# A nanobody on the helical face of an EAL domain protein

The surface covered by this nanobody belongs to an EAL domain-containing protein from Pluralibacter. It consists mainly of two helical stretches, together with a loop near the target's N-terminus.

Target sequence: MQTDNCPETASQETLSPPEEVRVTGFRLELIHFLRRPLHGVREVLSEVSAGVAAEDFFRDLSEESKKQLFCQQMASVLPLSGRYTLNLSVSMLADAAFVEQILAQKLGRKIIIEIQDPGSLLRLNSVEQQTIFTAVKRLSAGEYQVWLDDLYPEHLYAWSRSGLIFDAVKIDCHLFRQFSQSAAVFARLVRRYRDAGKMVVVEGVESSEDYIICLRSAADALQGYFFRQEWRRLSLH

Starting nanobody: QLQLVESGGGLVQAGGSMRLSCAASRNIVMFYMGWHRQAPGKQRELVASILVFNAKYADSVKGRFTISRDNTKNTVYLQMNSLKVEDTAVYYCAARESGSSETYWGQGTQVTVSS

Predicted complex (target, then binder):
């Protein structure tokens, strides 16, 4: 029983780290599977205060702050039903101690890892790239699914050198808009991406027309404004 | 609703080590967990906190204290090494769920470091 006689209230610093900057909450965006009996999979995206340029904010985060945010996202979704994708940068994957800490949680049935910046691999030398591939293999062996986010065609060769077939690869909204001008052209893009991933996820689906183009392709799952009624939000304060 | 019970406190010589434990009455995976301390005549201060595996420490204890958790046992630990007389205090376990303003407190355990 907790009582009003708690020992002291003065200087009751919150357990939350004070460097939680302008992140106000998380948006949980549905990943809608077309043909598989998978339900309740959502991507965790950070929301920032009005007046904060989101791109500048996330670009300028220190590695320590990125790791803190990752743990905040994880803690926020653990009490919820369903399965969640969390974003990791290539630089975070390079930290073997951090990867081992993720593995120690044994949360692969709840948490899916998305590599948010696959293009960053191209700026690494071959030894550094092997470190990244080893980290991915470690996560997979620990029963975490690993997805490649924002994957562009020029990234395919570099990632193929890993010898891995990822659990999913994502076509971002810009690439979708560019290639979906022709249903046949888009379907060929999807088939190319299947060489790198067991599933292909398409972002930026906004209309019934977008949905139909994706349905006629070999895409496995869709994400975007079309599904906004299924989004959820968590407030941090 | 969440009960926290500290153990492991007592008397120790300066330079020694001690490990505090905090047993929670239910799953703590989603909680910020932490240790505060209050020395005689002083205000209570945060010593260490952990969310999932991300740990933070007060400057006065960095390098000497380590917070950790075992979620399968619903338990949080504070390993205290190289203890100093200044570390003498009542140590309190605390928990707060992410997104909540409510903090749960243990009863405290006395740590006394003798010279």
């Amino acid at each position: 029983m907790q009582t009003d006689n708690c020992p002291e209230t003065a200087s009751q610093e919150t357990l939350s780290p004070p460097e939680e900057v302008r992140v106000t909450g998380f948006r949980l965006e549905l990943i809608h599977f077309l043909r598989r009996p998978l339900h309740g999979v959502r991507e965790v995206l950070s929301e920032v205060s009005a007046g904060v340029a989101a791109e500048d904010f996330f670009r300028d985060l220190s590695e320590e702050s990125k790791k803190q945010l990752f743990c905040q996202q994880m803690a926020s979704v653990l009490p919820l039903s369903g399965r969640y994708t969390l974003n990791l940068s290539v630089s975070m994957l390079a930290d073997a101690a951090f990867v081992e800490q993720i593995l120690a949680q044994k949360l692969g049935r709840k948490i899916i890892i998305e590599i948010q910046d696959p293009g960053s691999l191209l700026r690494l030398n071959s030894v550094e790239q092997q470190t990244i591939f080893t980290a991915v293999k470690r996560l997979s062996a620990g029963e975490y699914q690993v997805w490649l986010d924002d994957l562009y065609p020029e990234h395919l060769y570099a990632w193929s050198r890993s010898g891995l077939i990822f659990d999913a690869v994502k076509i971002d909204c810009h690439l979708f808009r560019q290639f979906s001008q022709s249903a046949a052209v888009f379907a060929r893009l999807v088939r190319r991406y299947r060489d790198a991933g067991k599933m292909v996820v398409v972002e930026g689906v906004e209309s019934s027309e977008d949905y139909i183009i994706c349905l006629r392709s070999a895409a496995d799952a869709l994400q975007g404004y079309f599904f906004r009624q299924e989004w959820r939000r968590l407030s941090l304060h | 609703q969440l009960q926290l019970v500290e153990s492991g406190g007592g008397l120790v010589q300066a330079g020694g080590s001690m490990r505090l434990s905090c047993a929670a009455s239910r799953n703590i995976v989603m909680f910020y967990m932490g240790w505060h301390r209050q020395a005689p005549g002083k205000q209570r201060e945060l010593v260490a906190s952990i969310l999932v595996f991300n740990a933070k420490y007060a400057d006065s204890v960095k390098g000497r204290f380590t917070i950790s958790r075992d979620n399968t046992k619903n338990t949080v630990y504070l390993q205290m090494n190289s203890l100093k007389v200044e570390d003498t205090a009542v140590y309190y376990c605390a928990a707060r769920e992410s997104g909540s303003s409510e903090t749960y407190w243990g009863q405290g355990t006395q740590v006394t470091v003798s010279s």

All structures and outcomes here are computed predictions, and none has been checked by experiment. Residues are numbered sequentially along each chain, without an antibody numbering scheme. Each step changes the nanobody and is compared with the working design, the best variant up to that point.

## CDR2 against the helices

The first step, Val52Tyr, is computed to be strongly unfavorable. The binder's valine lies against target Cys71, Met74, Ala75 and Gln105, whereas the tyrosine variant cannot be placed reliably. The large ring probably needs more room than this site offers.

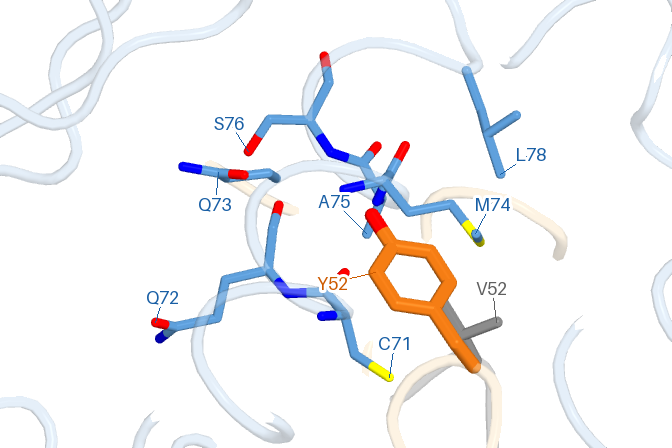
Val52Tyr overlaid on the earlier pose near target Cys71, Met74 and Ala75, with the old side chain gray, the new one orange and target residues blue. In every panel, a dashed line is a polar contact in that particular model; only those that persist from model to model count as bonds in the text.

Next door, Phe53Tyr brings a large predicted loss. The phenylalanine sits among target Phe70, Cys71, Phe98, Gln101, Ile102 and Gln105, and adding a hydroxyl leaves no dependable model of the complex. This largely nonpolar pocket may lack the space or the hydrogen-bond partner that a buried hydroxyl requires.

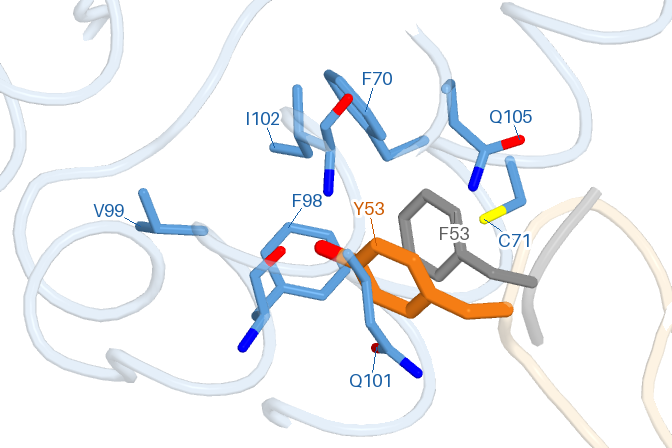
Phe53Tyr overlaid on the earlier pose, among target Phe70, Phe98 and Ile102.

With Leu51Phe, the nanobody is less likely to bind, by the model. The leucine covers target Cys71, Gln72 and Ala75, and the variant's placement is uncertain. A rigid ring may follow the helix surface less well.

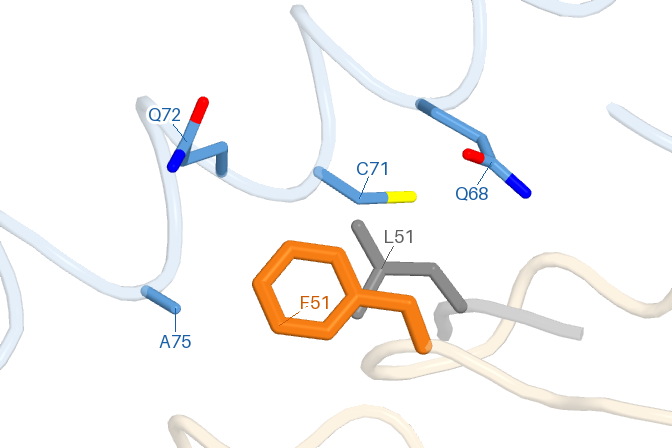
Leu51Phe beside target Gln68, Cys71, Gln72 and Ala75.

The predicted effect of Val52Asn is strongly negative, and no convincing binding mode emerges. Asparagine is near valine in size but would bring a polar amide toward target Cys71, Met74 and Ala75. Together with the tyrosine result, this suggests a site for something both small and nonpolar.

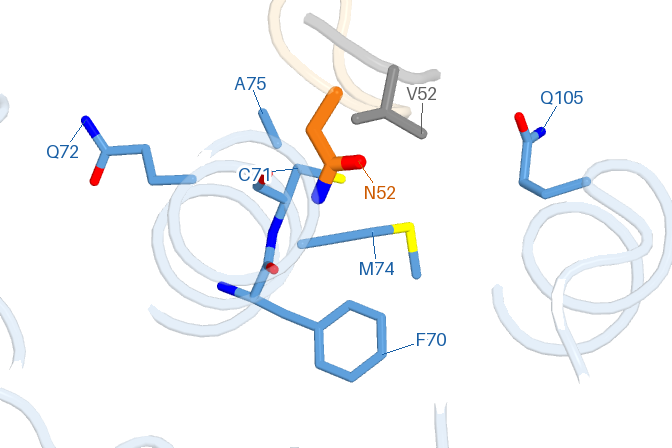
Val52Asn overlaid on the earlier pose, near target Cys71, Met74 and Ala75.

## Around target Gln68 and Gln72

In CDR3, Ser98Leu gives a predicted gain and enters the working design. Serine only grazes target Ser76 and Leu236, while leucine rests against Gln72 and Leu236. The extra buried surface apparently outweighs losses elsewhere: binder Tyr32 and Arg96 let go of target Ser16, and binder Val52 leaves target Gln105.

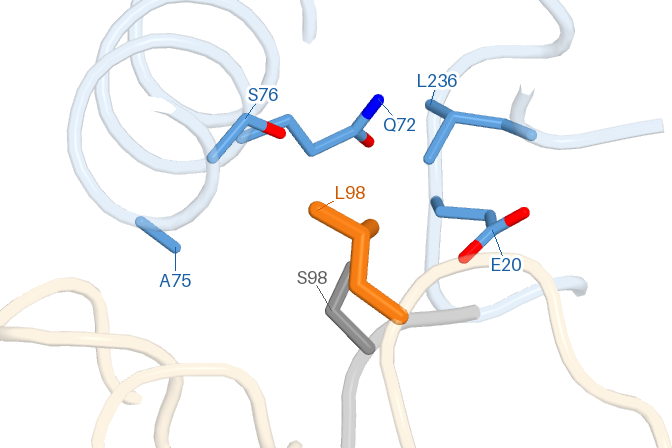
Ser98Leu with target Gln72, Ala75, Ser76 and Leu236.

Tyr32Lys, in CDR1, makes binding much less likely, by the model. In the working design the tyrosine touches target Glu20 and hydrogen-bonds to Gln68 and Gln72. Lysine could in principle pair with the glutamate, yet the variant finds no reliable position. Charge seems a poor substitute for the ring and its hydroxyl.

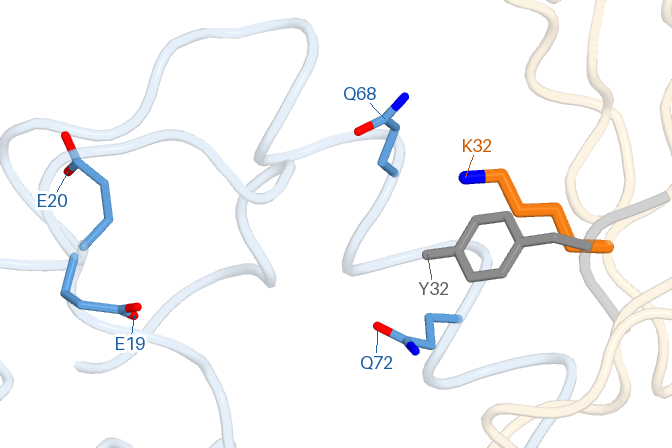
Tyr32Lys near target Glu19, Glu20, Gln68 and Gln72.

For Asn54Thr, in CDR2, the predicted loss is large. Asparagine hydrogen-bonds to target Gln68 and leans on Cys71, whereas the threonine complex is too uncertain to interpret. Threonine branches right beside the backbone, which may shorten its reach or strain the loop.

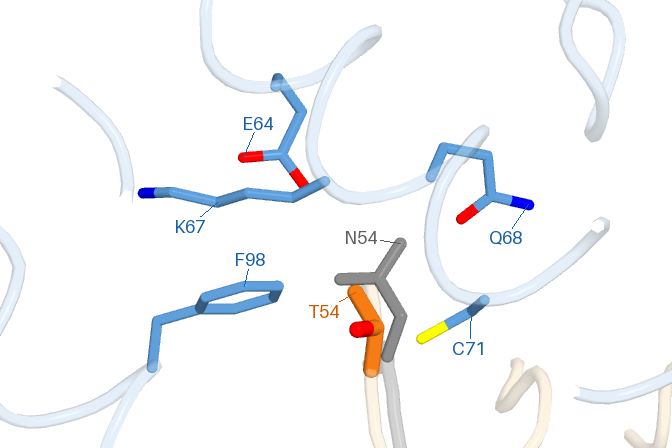
Asn54Thr overlaid on the earlier pose, near target Lys67, Gln68 and Cys71.

The pair Leu51Tyr/Asn54Asp is computed to be highly unfavorable. Both original residues touch target Cys71, and the variant has no trustworthy placement. Bulk at binder position 51 or a negative charge near target Glu64 could be responsible, but this step cannot separate them.

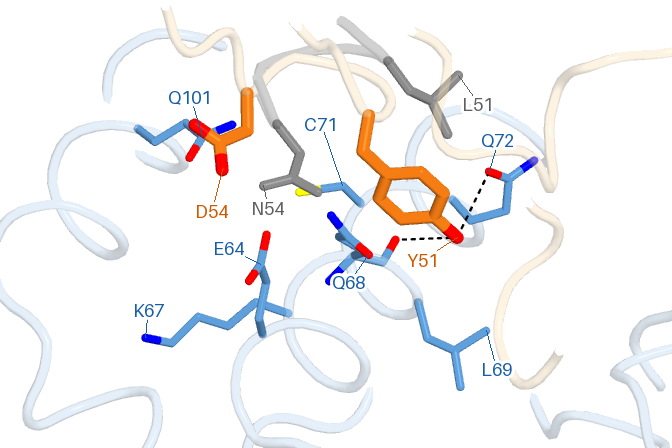
Leu51Tyr/Asn54Asp with target Glu64, Gln68, Cys71 and Gln72.

Leu98His is computed to be about neutral, so leucine stays. Histidine keeps the contacts with target Gln72 and Leu236, adds Ala75 and Ser76, and hydrogen-bonds to the latter. The nanobody shifts, gaining some contacts elsewhere while its Leu51 parts from target Cys71. A longer list of contacts need not mean a better interface.

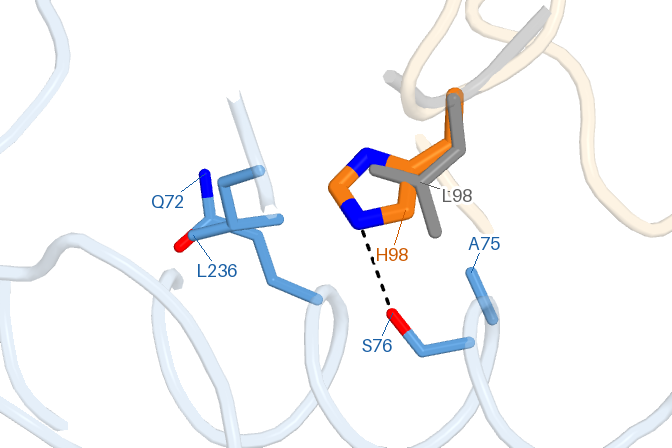
Leu98His near target Gln72, Ala75, Ser76 and Leu236, with the earlier binder overlaid on the new pose.

## The pocket between the helices

Phe53Val has a strongly negative predicted effect. In the working design the ring also reaches target Met74, and the residue's backbone hydrogen-bonds to target Gln101. With valine, the model cannot settle on a complex. Valine presumably underfills the pocket, and since tyrosine also fares badly, both size and nonpolar character appear to matter.

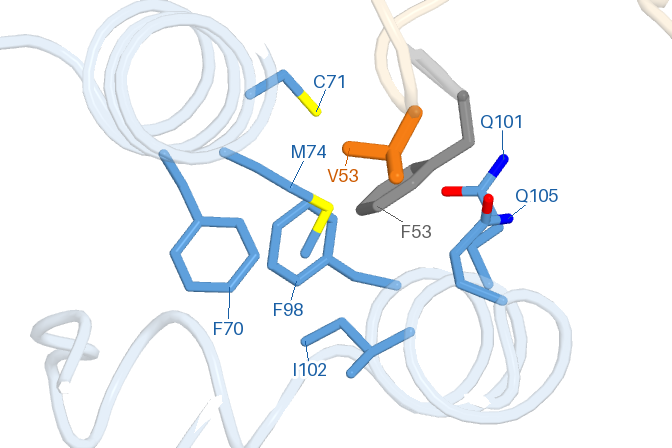
Phe53Val overlaid on the earlier pose, among target Phe70, Met74, Phe98 and Ile102.

## CDR1 and CDR3 at the target's loops

Arg96Met/Gly99Leu produces a large predicted loss. Before the change, binder Arg96 forms a salt bridge with target Glu20, and the backbone of binder Gly99 hydrogen-bonds to the same residue. Afterward the docking is unreliable. Removing the charge or restricting the glycine's flexible backbone may each contribute.

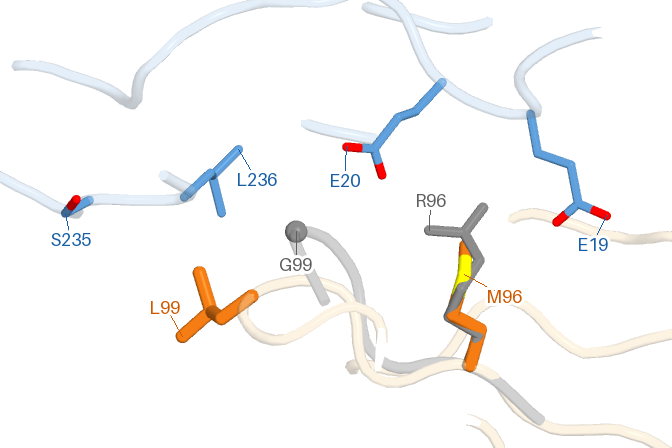
Arg96Met/Gly99Leu overlaid on the earlier pose, near target Glu19, Glu20 and Leu236.

Met30Ile/Arg96Gln is computed to be favorable, and both changes are carried forward. Isoleucine touches target Pro79 as methionine does. Glutamine gives up the salt bridge to target Glu20, instead lying against Leu15 and hydrogen-bonding to the backbone of Leu15 and Ser16. As the pose shifts, binder Tyr32 regains target Ser16 and binder Leu98 reaches target Ser76. An amide suits exposed backbone because it both donates and accepts hydrogen bonds, although neither change is tested alone.

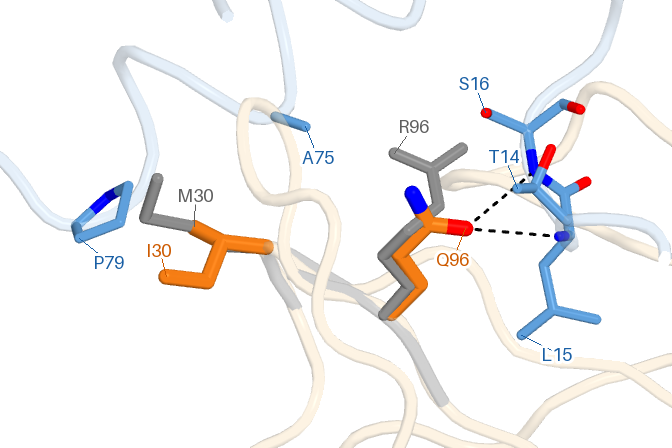
Met30Ile/Arg96Gln near target Leu15, Ser16 and Pro79, with the earlier binder overlaid on the new pose.

After Gln96Arg/Leu98Gly, the model rates the nanobody far less likely to bind. Arginine still touches target Leu15 but lacks glutamine's backbone hydrogen bonds, and glycine keeps none of leucine's contacts with target Gln72, Ser76 and Leu236. The nanobody moves, and its framework His36 loses a hydrogen bond to the backbone of target Glu13. Either change could account for much of the loss.

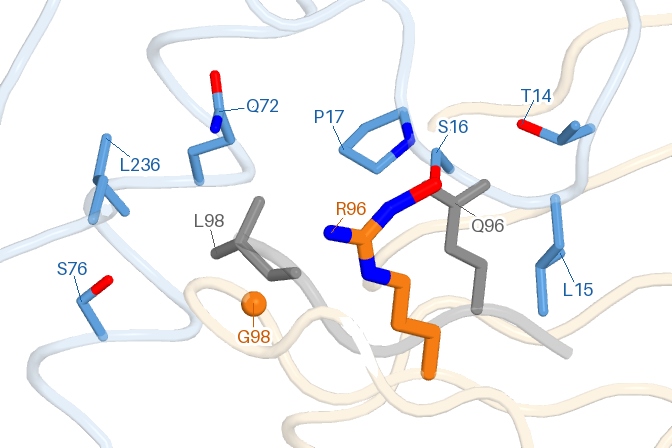
Gln96Arg/Leu98Gly with target Leu15, Ser16, Gln72 and Leu236.

The predicted effect of Ile30Arg/Met33Leu is positive, and the pair joins the working design. Local contacts do not explain why: binder residue 30 still meets target Pro79, and residue 33 still only brushes target Leu15. The benefit may lie in a shifted pose, which brings binder Val29 to target Pro79 and restores hydrogen bonds from the binder's Phe53 backbone to target Gln101 and from its Asn54 to target Gln68.

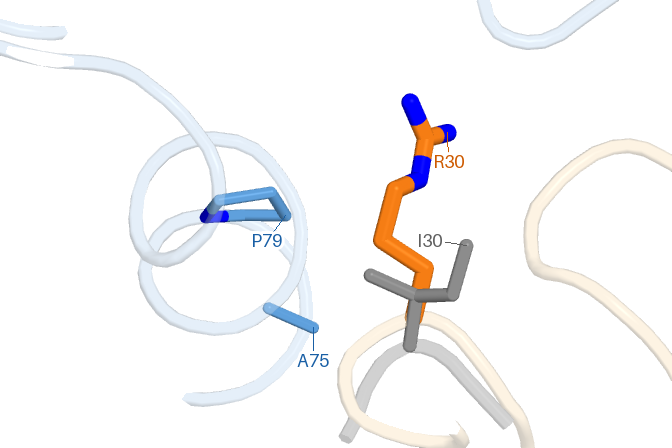
Ile30Arg beside target Ala75 and Pro79.

## Along the helix from target Lys67 to Ser76

Asn54Leu yields a predicted gain and is kept. The hydrogen bond to target Gln68 disappears, but leucine maintains contact with Gln68 and Cys71 and extends to Lys67. Lysine and glutamine have hydrocarbon stems beneath their polar tips, and covering these may be worth more than an exposed hydrogen bond. Leucine also branches at the same carbon as asparagine, which may explain why it fits where threonine does not.

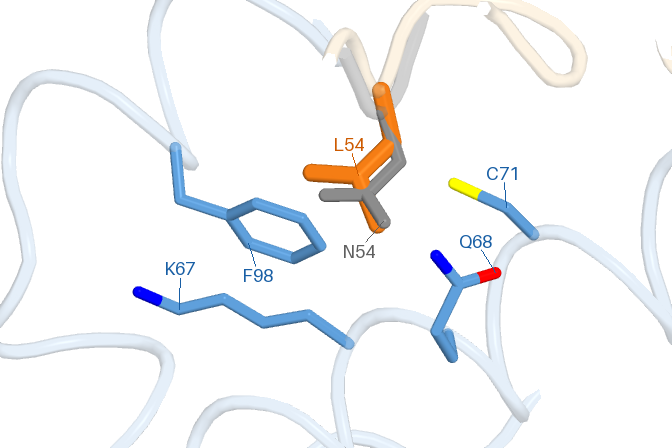
Asn54Leu with target Lys67, Gln68, Cys71 and Phe98.

Tyr32Val is computed to be unfavorable. Tyrosine now spans target Leu15, Ser16 and Pro17 and hydrogen-bonds to Gln72, while valine reaches only Leu15. A new hydrogen bond from binder Lys56 to target Gln68 apparently does not make up for this lost link between loop and helix.

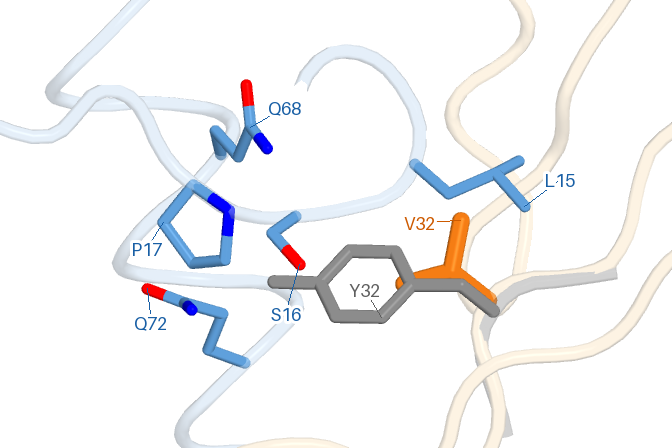
Tyr32Val near target Leu15, Ser16, Pro17 and Gln72.

Applied to the present working design, Leu98His brings a large predicted loss. Leucine touches target Gln72, Ala75, Ser76 and Leu236, whereas histidine retains only Gln72 and Leu236, without its earlier hydrogen bond to Ser76. Binder Val29 also loses target Pro79. The same change is about neutral in the earlier setting, so its effect seems to depend on the surrounding sequence and pose.

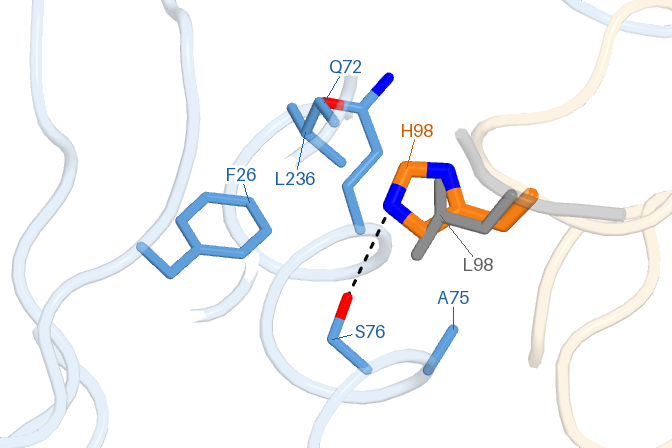
Leu98His with target Gln72, Ala75, Ser76 and Leu236.

## The interface as a whole

The best design of the series carries Met30Arg/Met33Leu/Asn54Leu/Arg96Gln/Ser98Leu. By the model it is far more likely to bind than the starting nanobody, and its interface is predicted with confidence.

Final nanobody: QLQLVESGGGLVQAGGSMRLSCAASRNIVRFYLGWHRQAPGKQRELVASILVFLAKYADSVKGRFTISRDNTKNTVYLQMNSLKVEDTAVYYCAAQELGSSETYWGQGTQVTVSS

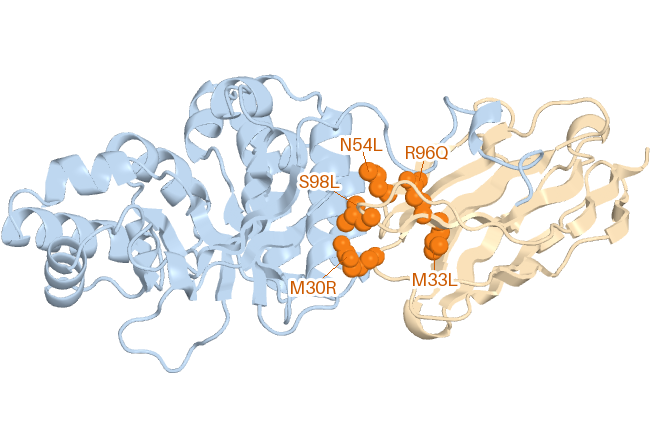
The whole final complex, with the target pale blue, the binder pale orange and side chains that differ from the start as orange spheres.

The predictions favor a closely fitted nonpolar CDR2 over target Cys71. On the binder this means phenylalanine at 53 for the pocket between the helices, compact valine at 52, and leucines at 51 and 54. Another leucine, at binder position 98, joins the helix surface to target Leu236.

Toward the target's N-terminal loop, the predictions favor side chains that combine surface contact with hydrogen bonding. Binder Tyr32 bridges to target Gln72, while binder His36 and Gln96 engage the loop's backbone. Elsewhere, binder Lys56 pairs with target Glu64, and binder Val29 covers target Leu78 and Pro79. Binder position 30 looks permissive, since methionine, isoleucine and arginine all reach that proline.

The changes to avoid in the binder, by the same predictions, are aromatic rings at 51 or 52, a polar group at 52 or 53, a small residue at 53, threonine at 54, and lysine or valine at 32. At 98, small side chains appear to give up useful contact, and histidine is at best an even trade for leucine.